Q: The target is peptide methionine sulfoxide reductase MsrB: MGNSENGGAGAARHPGYDLAPPGDAQRAALVDALSEEERRVLLHHGTEAPFCGVFLDNKHEGTYCCRLCGLPLFRSSAKFDSGTGWPSFFAPFDPAHVRRLHDRSHGMERTEIVCARCGSHLGHVFPDGPPPTFERHCLNSVSLSFVDRGAPWPDPLRRGGAEAASAD

The starting nanobody, numbered sequentially along its chain, is: QVQLVESGGGLVQAGGSLRLSCAASGSTISIYPLGWYRQAPGKERELVAAINRGGSRTYYADSVKGRFTISRDNAKNTVYLQMNSLKPEDTAVYYCAAYDPRTNTEYWGQGTQVTVSS

Computed backbone of the complex, before any changes:
């Protein structure tokens, strides 16, 4: 009996997603549809006020996707109550969907996280989260859209593949 | 890919102690948060203890706090579970697990049986 891979939510990879960035015209059209607050956060590294985000208390089962390009970023099963006033996740949907950047702004050293496909600002990751990862991915709600389990994935880039399927 | 092999299980009387070891090969454990899980017959697998990559943070299930201690020795590529003051309800198969945050993959050992007689 050999070792087998077994894990909860977030353990399996989803290799069918096309991670190439949107082209300039397509990105511009998507940005044009954002609210001013969404632009402030997604494009300009703003942070939404604590305890104000729509997904802080969301308990529905489903997937949190990039507000701009629709890439799945976090599963509801990785969400936990951190007490910080922002929605928090211990693992991404797929680590390849989130890119980490060093952030020295405001005299602090933090690790910024952005959508790996479109570059939109999501928030930061901290080493103070719960098992199994001990990481806290701290997100702005305005950077996310929510897809209930079983609903069709958003596919604003018209990429098909895994994005043509229903959300699990 | 990391491979994990547990050892140190066995039969022990209530109140006794056991030390489980989990030796890793194929990759260094220094990049993984590690955990010990257990599964009793007819029950779901549950997390018992976990330790982060650097060893500075640990987690324990309420049922084992104060009795069990997880530790890691990255130089020996090994994680341990010291189990003291054992109770019959601790009887289970114990599994070592490593979480690879680069792929969201958990790697599991084959398990080692712990049986606590009353």
């Amino acid at each position: 009996m050999g070792n087998s891979e077994n894990g909860g939510a977030g353990a399996a990879r989803h290799p069918g997603y096309d991670l190439a960035p949107p082209g300039d015209a397509q990105r511009a059209a998507l940005v044009d549809a954002l609210s001013e607050e969404e632009r402030r956060v997604l494009l300009h590294h703003g942070t939404e006020a604590p305890f104000c985000g729509v997904f802080l208390d969301n308990k529905h089962e489903g997937t949190y996707c990039c507000r701009l390009c629709g890439l799945p970023l976090f599963r509801s099963s990785a969400k936990f109550d951190s007490g910080t006033g922002w929605p928090s996740f211990f693992a991404p949907f797929d680590p390849a969907h989130v890119r980490r950047l060093h952030d020295r702004s405001h005299g602090m050293e933090r690790t910024e996280i952005v959508c790996a496909r479109c570059g939109s600002h999501l928030g930061h990751v901290f080493p103070d989260g719960p098992p199994p990862t001990f990481e806290r991915h701290c997100l702005n709600s305005v950077s996310l859209s929510f897809v209930d389990r079983g609903a069709p994935w958003p596919d604003p880039l018209r990429r098909g593949g895994a994005e043509a399927a229903s959300a699990d | 890919q990391v491979q994990l092999v547990e050892s140190g299980g066995g039969l022990v009387q209530a109140g006794g102690s056991l030390r489980l070891s989990c030796a890793a090969s194929g990759s260094t454990i220094s990049i993984y948060p590690l955990g010990w899980y257990r599964q009793a017959p007819g029950k779901e697998r549950e997390l018992v203890a976990a330790i982060n990559r650097g060893g500075s943070r640990t987690y324990y299930a309420d049922s084992v706090k104060g009795r069990f201690t997880i530790s890691r020795d990255n130089a020996k590529n090994t994680v341990y579970l010291q189990m003291n003051s054992l109770k019959p309800e601790d009887t289970a198969v114990y599994y070592c697990a490593a979480y690879d945050p680069r792929t969201n993959t958990e790697y599991w050992g084959q398990g080692t049986q712990v049986t606590v007689s009353s």

A: All structures and rankings here come from predicted interfaces, not from measured affinities.

Q: The first round makes N52Q/Y59I in the binder's CDR2. N52 rests on target F134, and Y59 on target P131. What happens?

A: The variant ranks lower than the start, which remains the running best. Q52 still meets F134, I59 touches both P131 and F134, and binder P33 adds target P132. These contacts don't explain the drop.

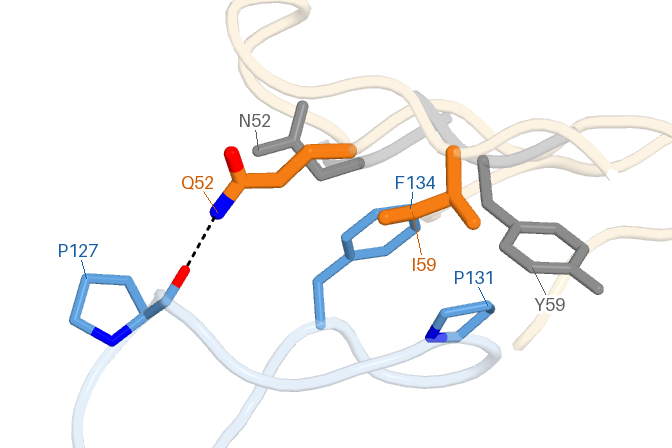
N52Q/Y59I near target P127, P131 and F134, with old side chains gray, new ones orange and target residues blue. Only one of the repeated predictions is pictured each time, with dashes for its possible hydrogen bonds; the text counts only contacts that most of the models share.

Q: What about P101L in CDR3, where the proline only grazes target P95?

A: It comes out ahead in the prediction and becomes the running best. L101 lies against target T133 and E135. Leucine's longer nonpolar side chain probably covers surface that proline cannot reach.

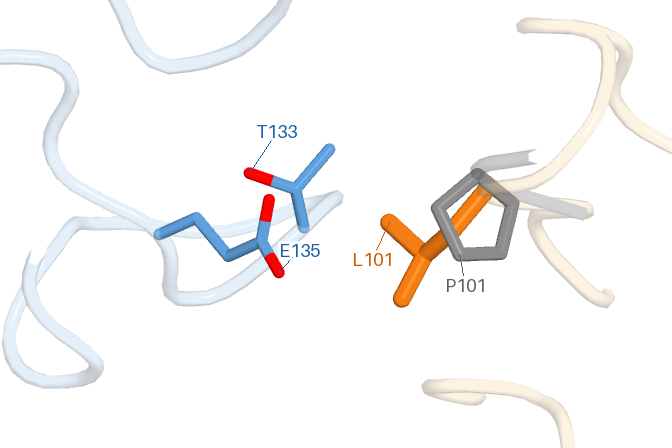
P101L beside target T133 and E135.

Q: Next is S56T/E106I. S56 in CDR2 has no lasting target contact, and E106 in CDR3 brushes target S4 and P132.

A: The predicted effect is positive, and both mutations carry forward. T56 still has no stable partner, while I106 rests on target G7 and forms a backbone-to-backbone hydrogen bond with target E5. Removing a negative charge may ease the approach to E5, though neither mutation is tested alone.

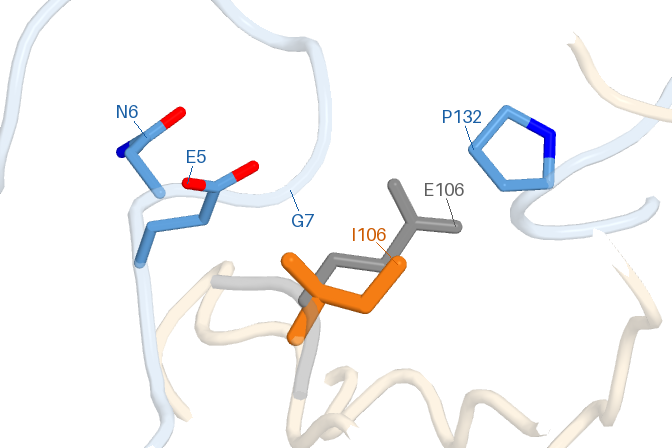
E106I with target E5, N6, G7 and P132.

Q: And Y99Q/N104S in CDR3? Y99 lies against target P132 and T133. N104 hydrogen-bonds to the backbone of target P92 and touches P95.

A: This ranks far lower, and the prediction cannot place the binder reliably. Losing the broad aromatic ring, shortening the hydrogen-bonding side chain, or both could be responsible.

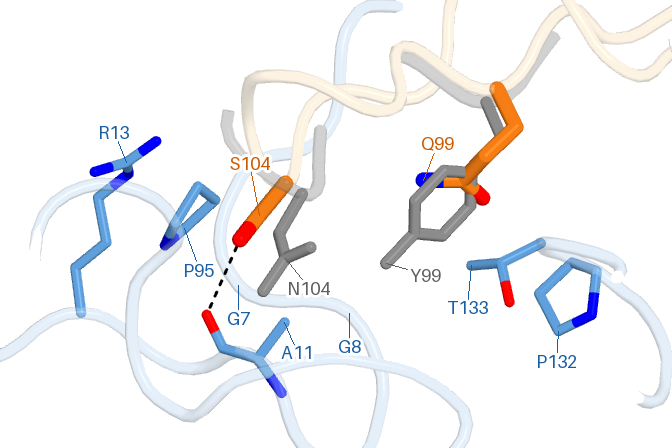
Y99Q/N104S with target residues including P95, P132 and T133.

Q: How does N52V/N104V fare, replacing the asparagines that meet target F134 and the P92/P95 patch?

A: It falls far behind, and the binder is modelled in a different pose. V52 touches target D128, while V104 has no consistent contact. Valine's side chain cannot hydrogen-bond to P92, which may contribute.

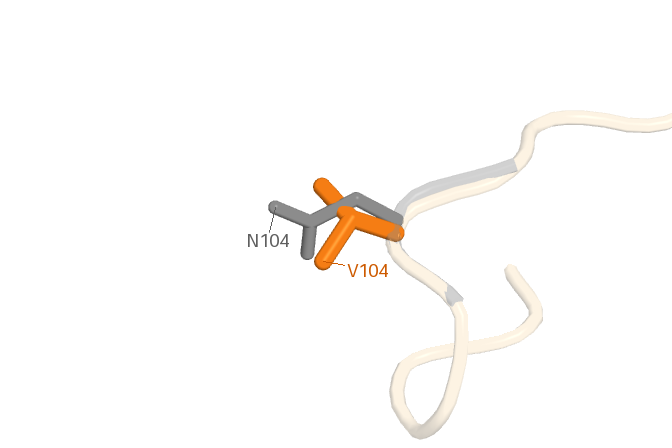
N104V, with the old binder laid onto the new pose and no target residue close enough to draw.

Q: Take A50D/L101M. A50 in CDR2 touches target F134, and L101 touches target T133 and E135.

A: The predicted effect is strongly negative, with no trustworthy pose. A larger, charged side chain plausibly fits poorly against F134's ring, but methionine may share the blame.

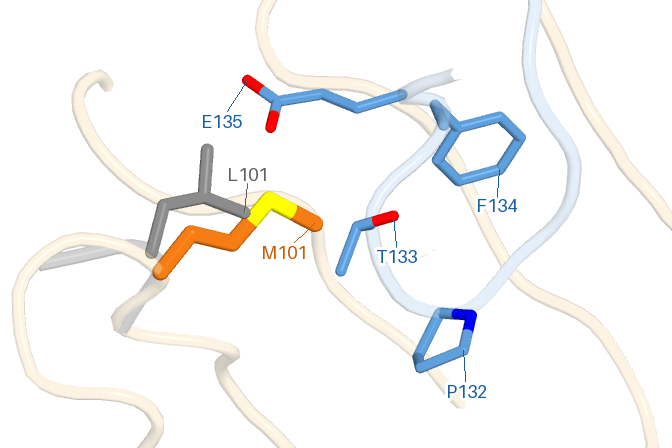
L101M laid onto the earlier pose, near target P132, T133, F134 and E135.

Q: What of N52V/L101R, changing the binder's contacts with target F134 and with T133 and E135?

A: It ranks far below the running best. V52 stays on F134. R101 forms a salt bridge with E135 but also presses against the target's positively charged R100. Binder R57 gains a hydrogen bond to the backbone of target P127, and binder P33 loses T133. Charge repulsion may cancel the salt bridge's benefit, although valine's share is unknown.

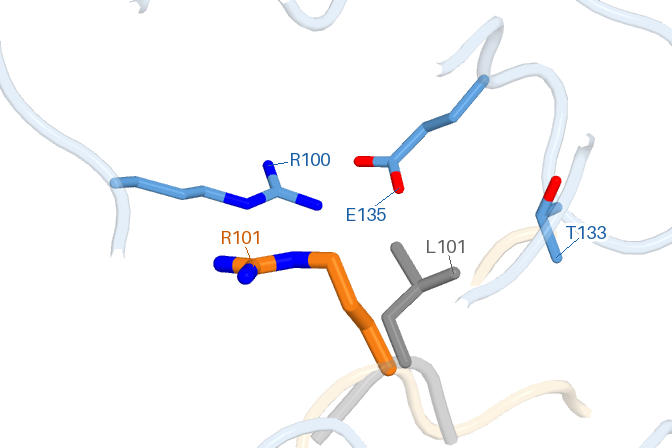
L101R with target R100, T133 and E135.

Q: Now P33F/Y59D. P33 in CDR1 sits against target T133 and F134, and Y59 against target P131.

A: The pair comes out far behind, without a dependable pose. Phenylalanine may be too bulky for proline's place, and aspartate offers little nonpolar surface to cover P131.

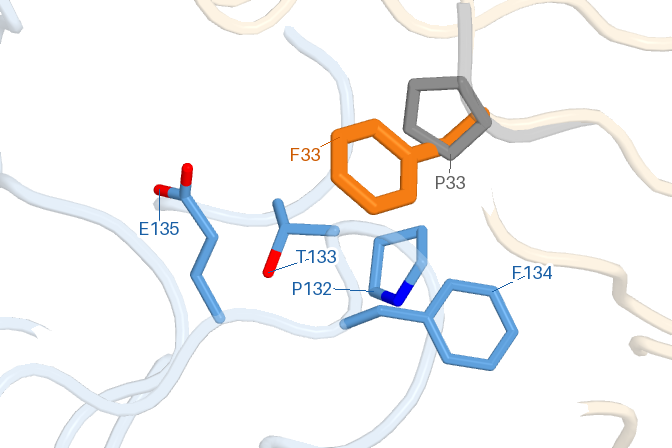
P33F laid onto the earlier pose, near target P132, T133, F134 and E135.

Q: N104Q lengthens by one carbon the side chain that bonds to target P92 and touches P95. What follows?

A: The variant ranks much lower. Q104 keeps the backbone hydrogen bond and rests on both P92 and P95, so the contacts don't account for the loss. Since this mutation stands alone, asparagine's exact length seems to matter.

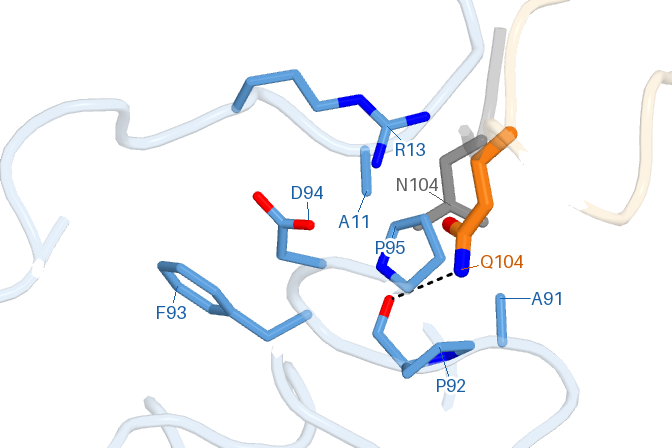
N104Q with target residues including P92, F93 and P95.

Q: And P33F/L101Q? Both old residues touch target T133, with P33 also on F134 and L101 on E135.

A: The effect is sharply negative in the prediction, and the binder's placement is uncertain. Crowding at position 33 would fit both P33F variants, though trading leucine for a polar side chain could also cost packing.

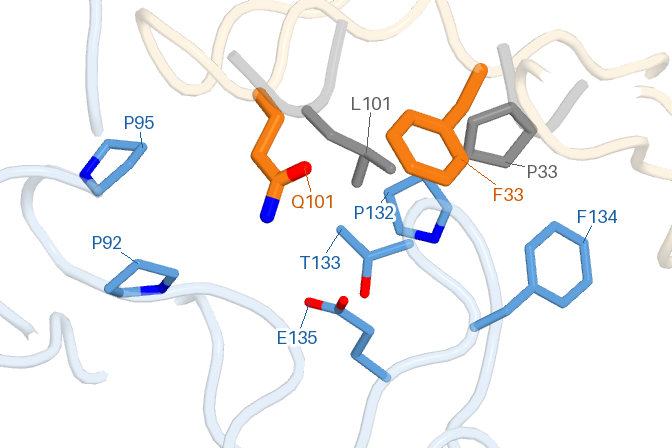
P33F/L101Q with target residues including T133, F134 and E135.

Q: What about R102S/T105E in CDR3? R102 skims target P95, and T105 rests on target S4.

A: This ranks higher, and both mutations join the running best. S102 still only skims P95, E105 has no persistent partner, and L101 loses target E135. The binder becomes more negatively charged, but the contacts offer no clear reason for the gain.

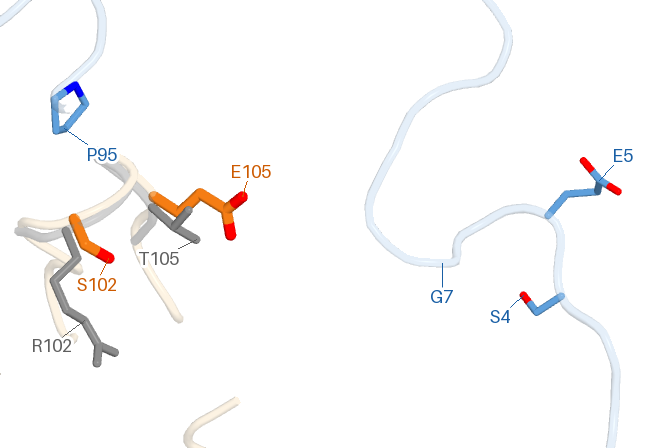
R102S/T105E near target S4, E5, G7 and P95.

Q: How does A50I do, where the alanine meets target F134?

A: It comes out far behind, and no convincing pose emerges. Isoleucine is nonpolar like alanine, so size is the likely problem, which would also fit A50D.

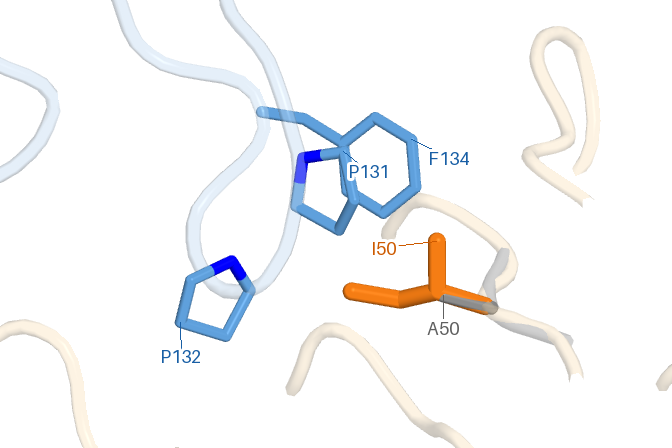
A50I laid onto the earlier pose, near target P131, P132 and F134.

Q: Consider Y99R/L101I. Y99 covers target P132 and T133, and L101 touches T133.

A: The variant ranks far lower and cannot be positioned with confidence. Like glutamine earlier, arginine lacks an aromatic ring to lay against P132. Isoleucine's different branching may also matter.

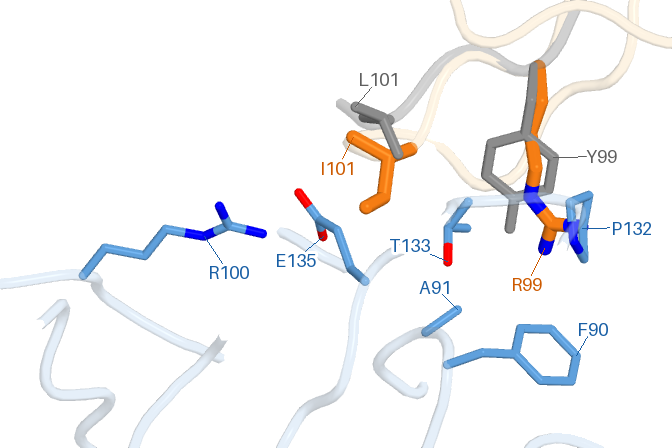
Y99R/L101I laid onto the earlier pose, with target residues including R100, P132 and T133.

Q: And A50F/N104A, at the binder's contacts with target F134 and with P92 and P95?

A: The predicted effect is heavily negative, leaving the pose unresolved. Phenylalanine probably crowds position 50, and alanine gives up the side-chain hydrogen bond at 104. Either could suffice.

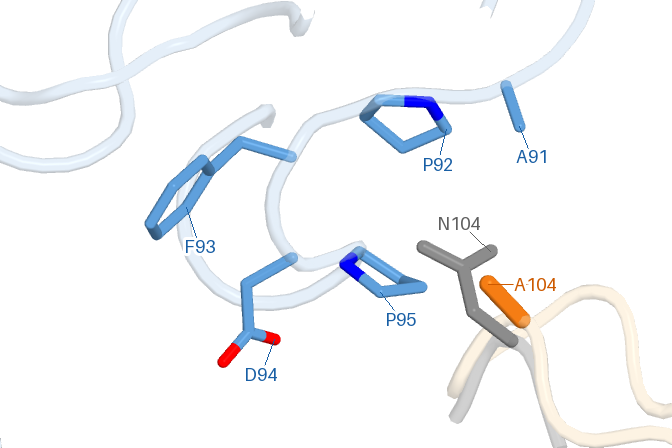
N104A laid onto the earlier pose, beside target A91 through P95.

Q: R57 in CDR2 touches target D128 and F134 and hydrogen-bonds to the backbone of G129. What does R57A do?

A: It ranks about level, so the running best keeps arginine. A57 retains only F134, while L101 regains target E135. The contacts with D128 and G129 appear dispensable, perhaps because water readily replaces such polar partners.

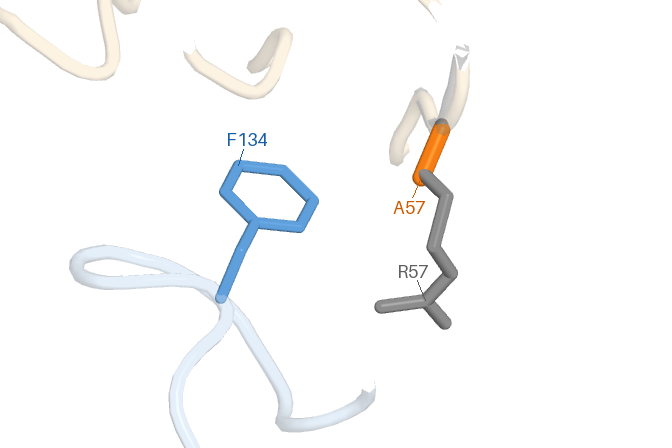
R57A with target F134, the old binder laid onto the new pose.

Q: What about N52I/Y59L? N52 touches target F134, and Y59 now lies against both P131 and F134.

A: It lands far behind in the prediction. I52 keeps F134, L59 holds only P131, and binder A50 adds P131. As in the first round, smaller aliphatic side chains may substitute poorly for tyrosine's ring, but position 52 changes both times too.

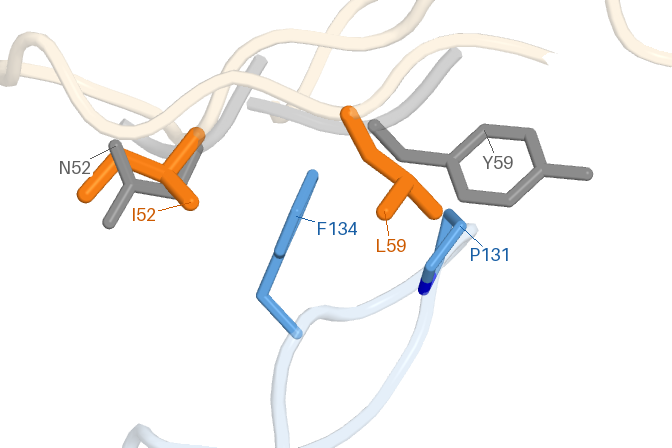
N52I/Y59L with target P131 and F134.

Q: Which design is best overall?

A: The one carrying S56T/P101L/R102S/T105E/E106I, which ranks far above the start and has a confidently predicted interface: QVQLVESGGGLVQAGGSLRLSCAASGSTISIYPLGWYRQAPGKERELVAAINRGGTRTYYADSVKGRFTISRDNAKNTVYLQMNSLKPEDTAVYYCAAYDLSTNEIYWGQGTQVTVSS

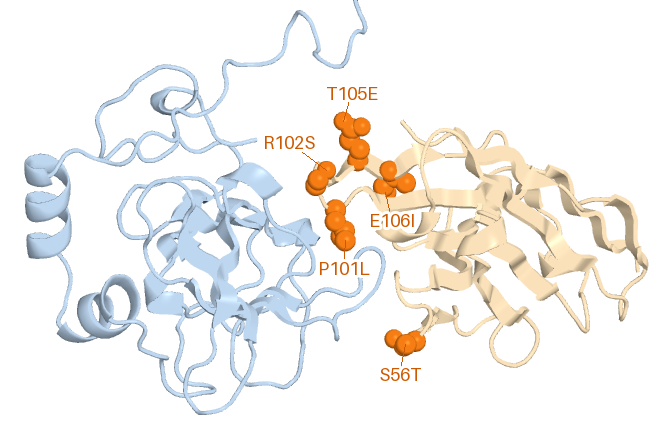
The final complex, target pale blue and binder pale orange, with side chains that differ from the start as orange spheres.

Q: What does this target want from a binder?

A: The predictions favor close, mostly nonpolar packing around the target's P131–F134 loop. Binder P33, A50, N52, R57 and Y59 surround F134, framework L47 and Y59 cover P131, and Y99 covers P132 and T133. Leucine at 101 adds packing on T133 and is the only mutation that ranks higher on its own. At the neighboring patch, N104 bonds to the backbone of target P92 and rests on P95.

The clearest predicted preferences are a small side chain at 50 and asparagine at 104, where even glutamine ranks far lower. Proline at 33, asparagine at 52 and tyrosines at 59 and 99 also look worth keeping, though their replacements all come in pairs. Position 57 tolerates alanine, and peripheral positions 56, 102, 105 and 106 accept change.

The predictions argue against added bulk beside F134 and, less firmly, against aspartate next to P131 or a positive charge near target R100. Extra contacts alone do not guarantee a higher rank.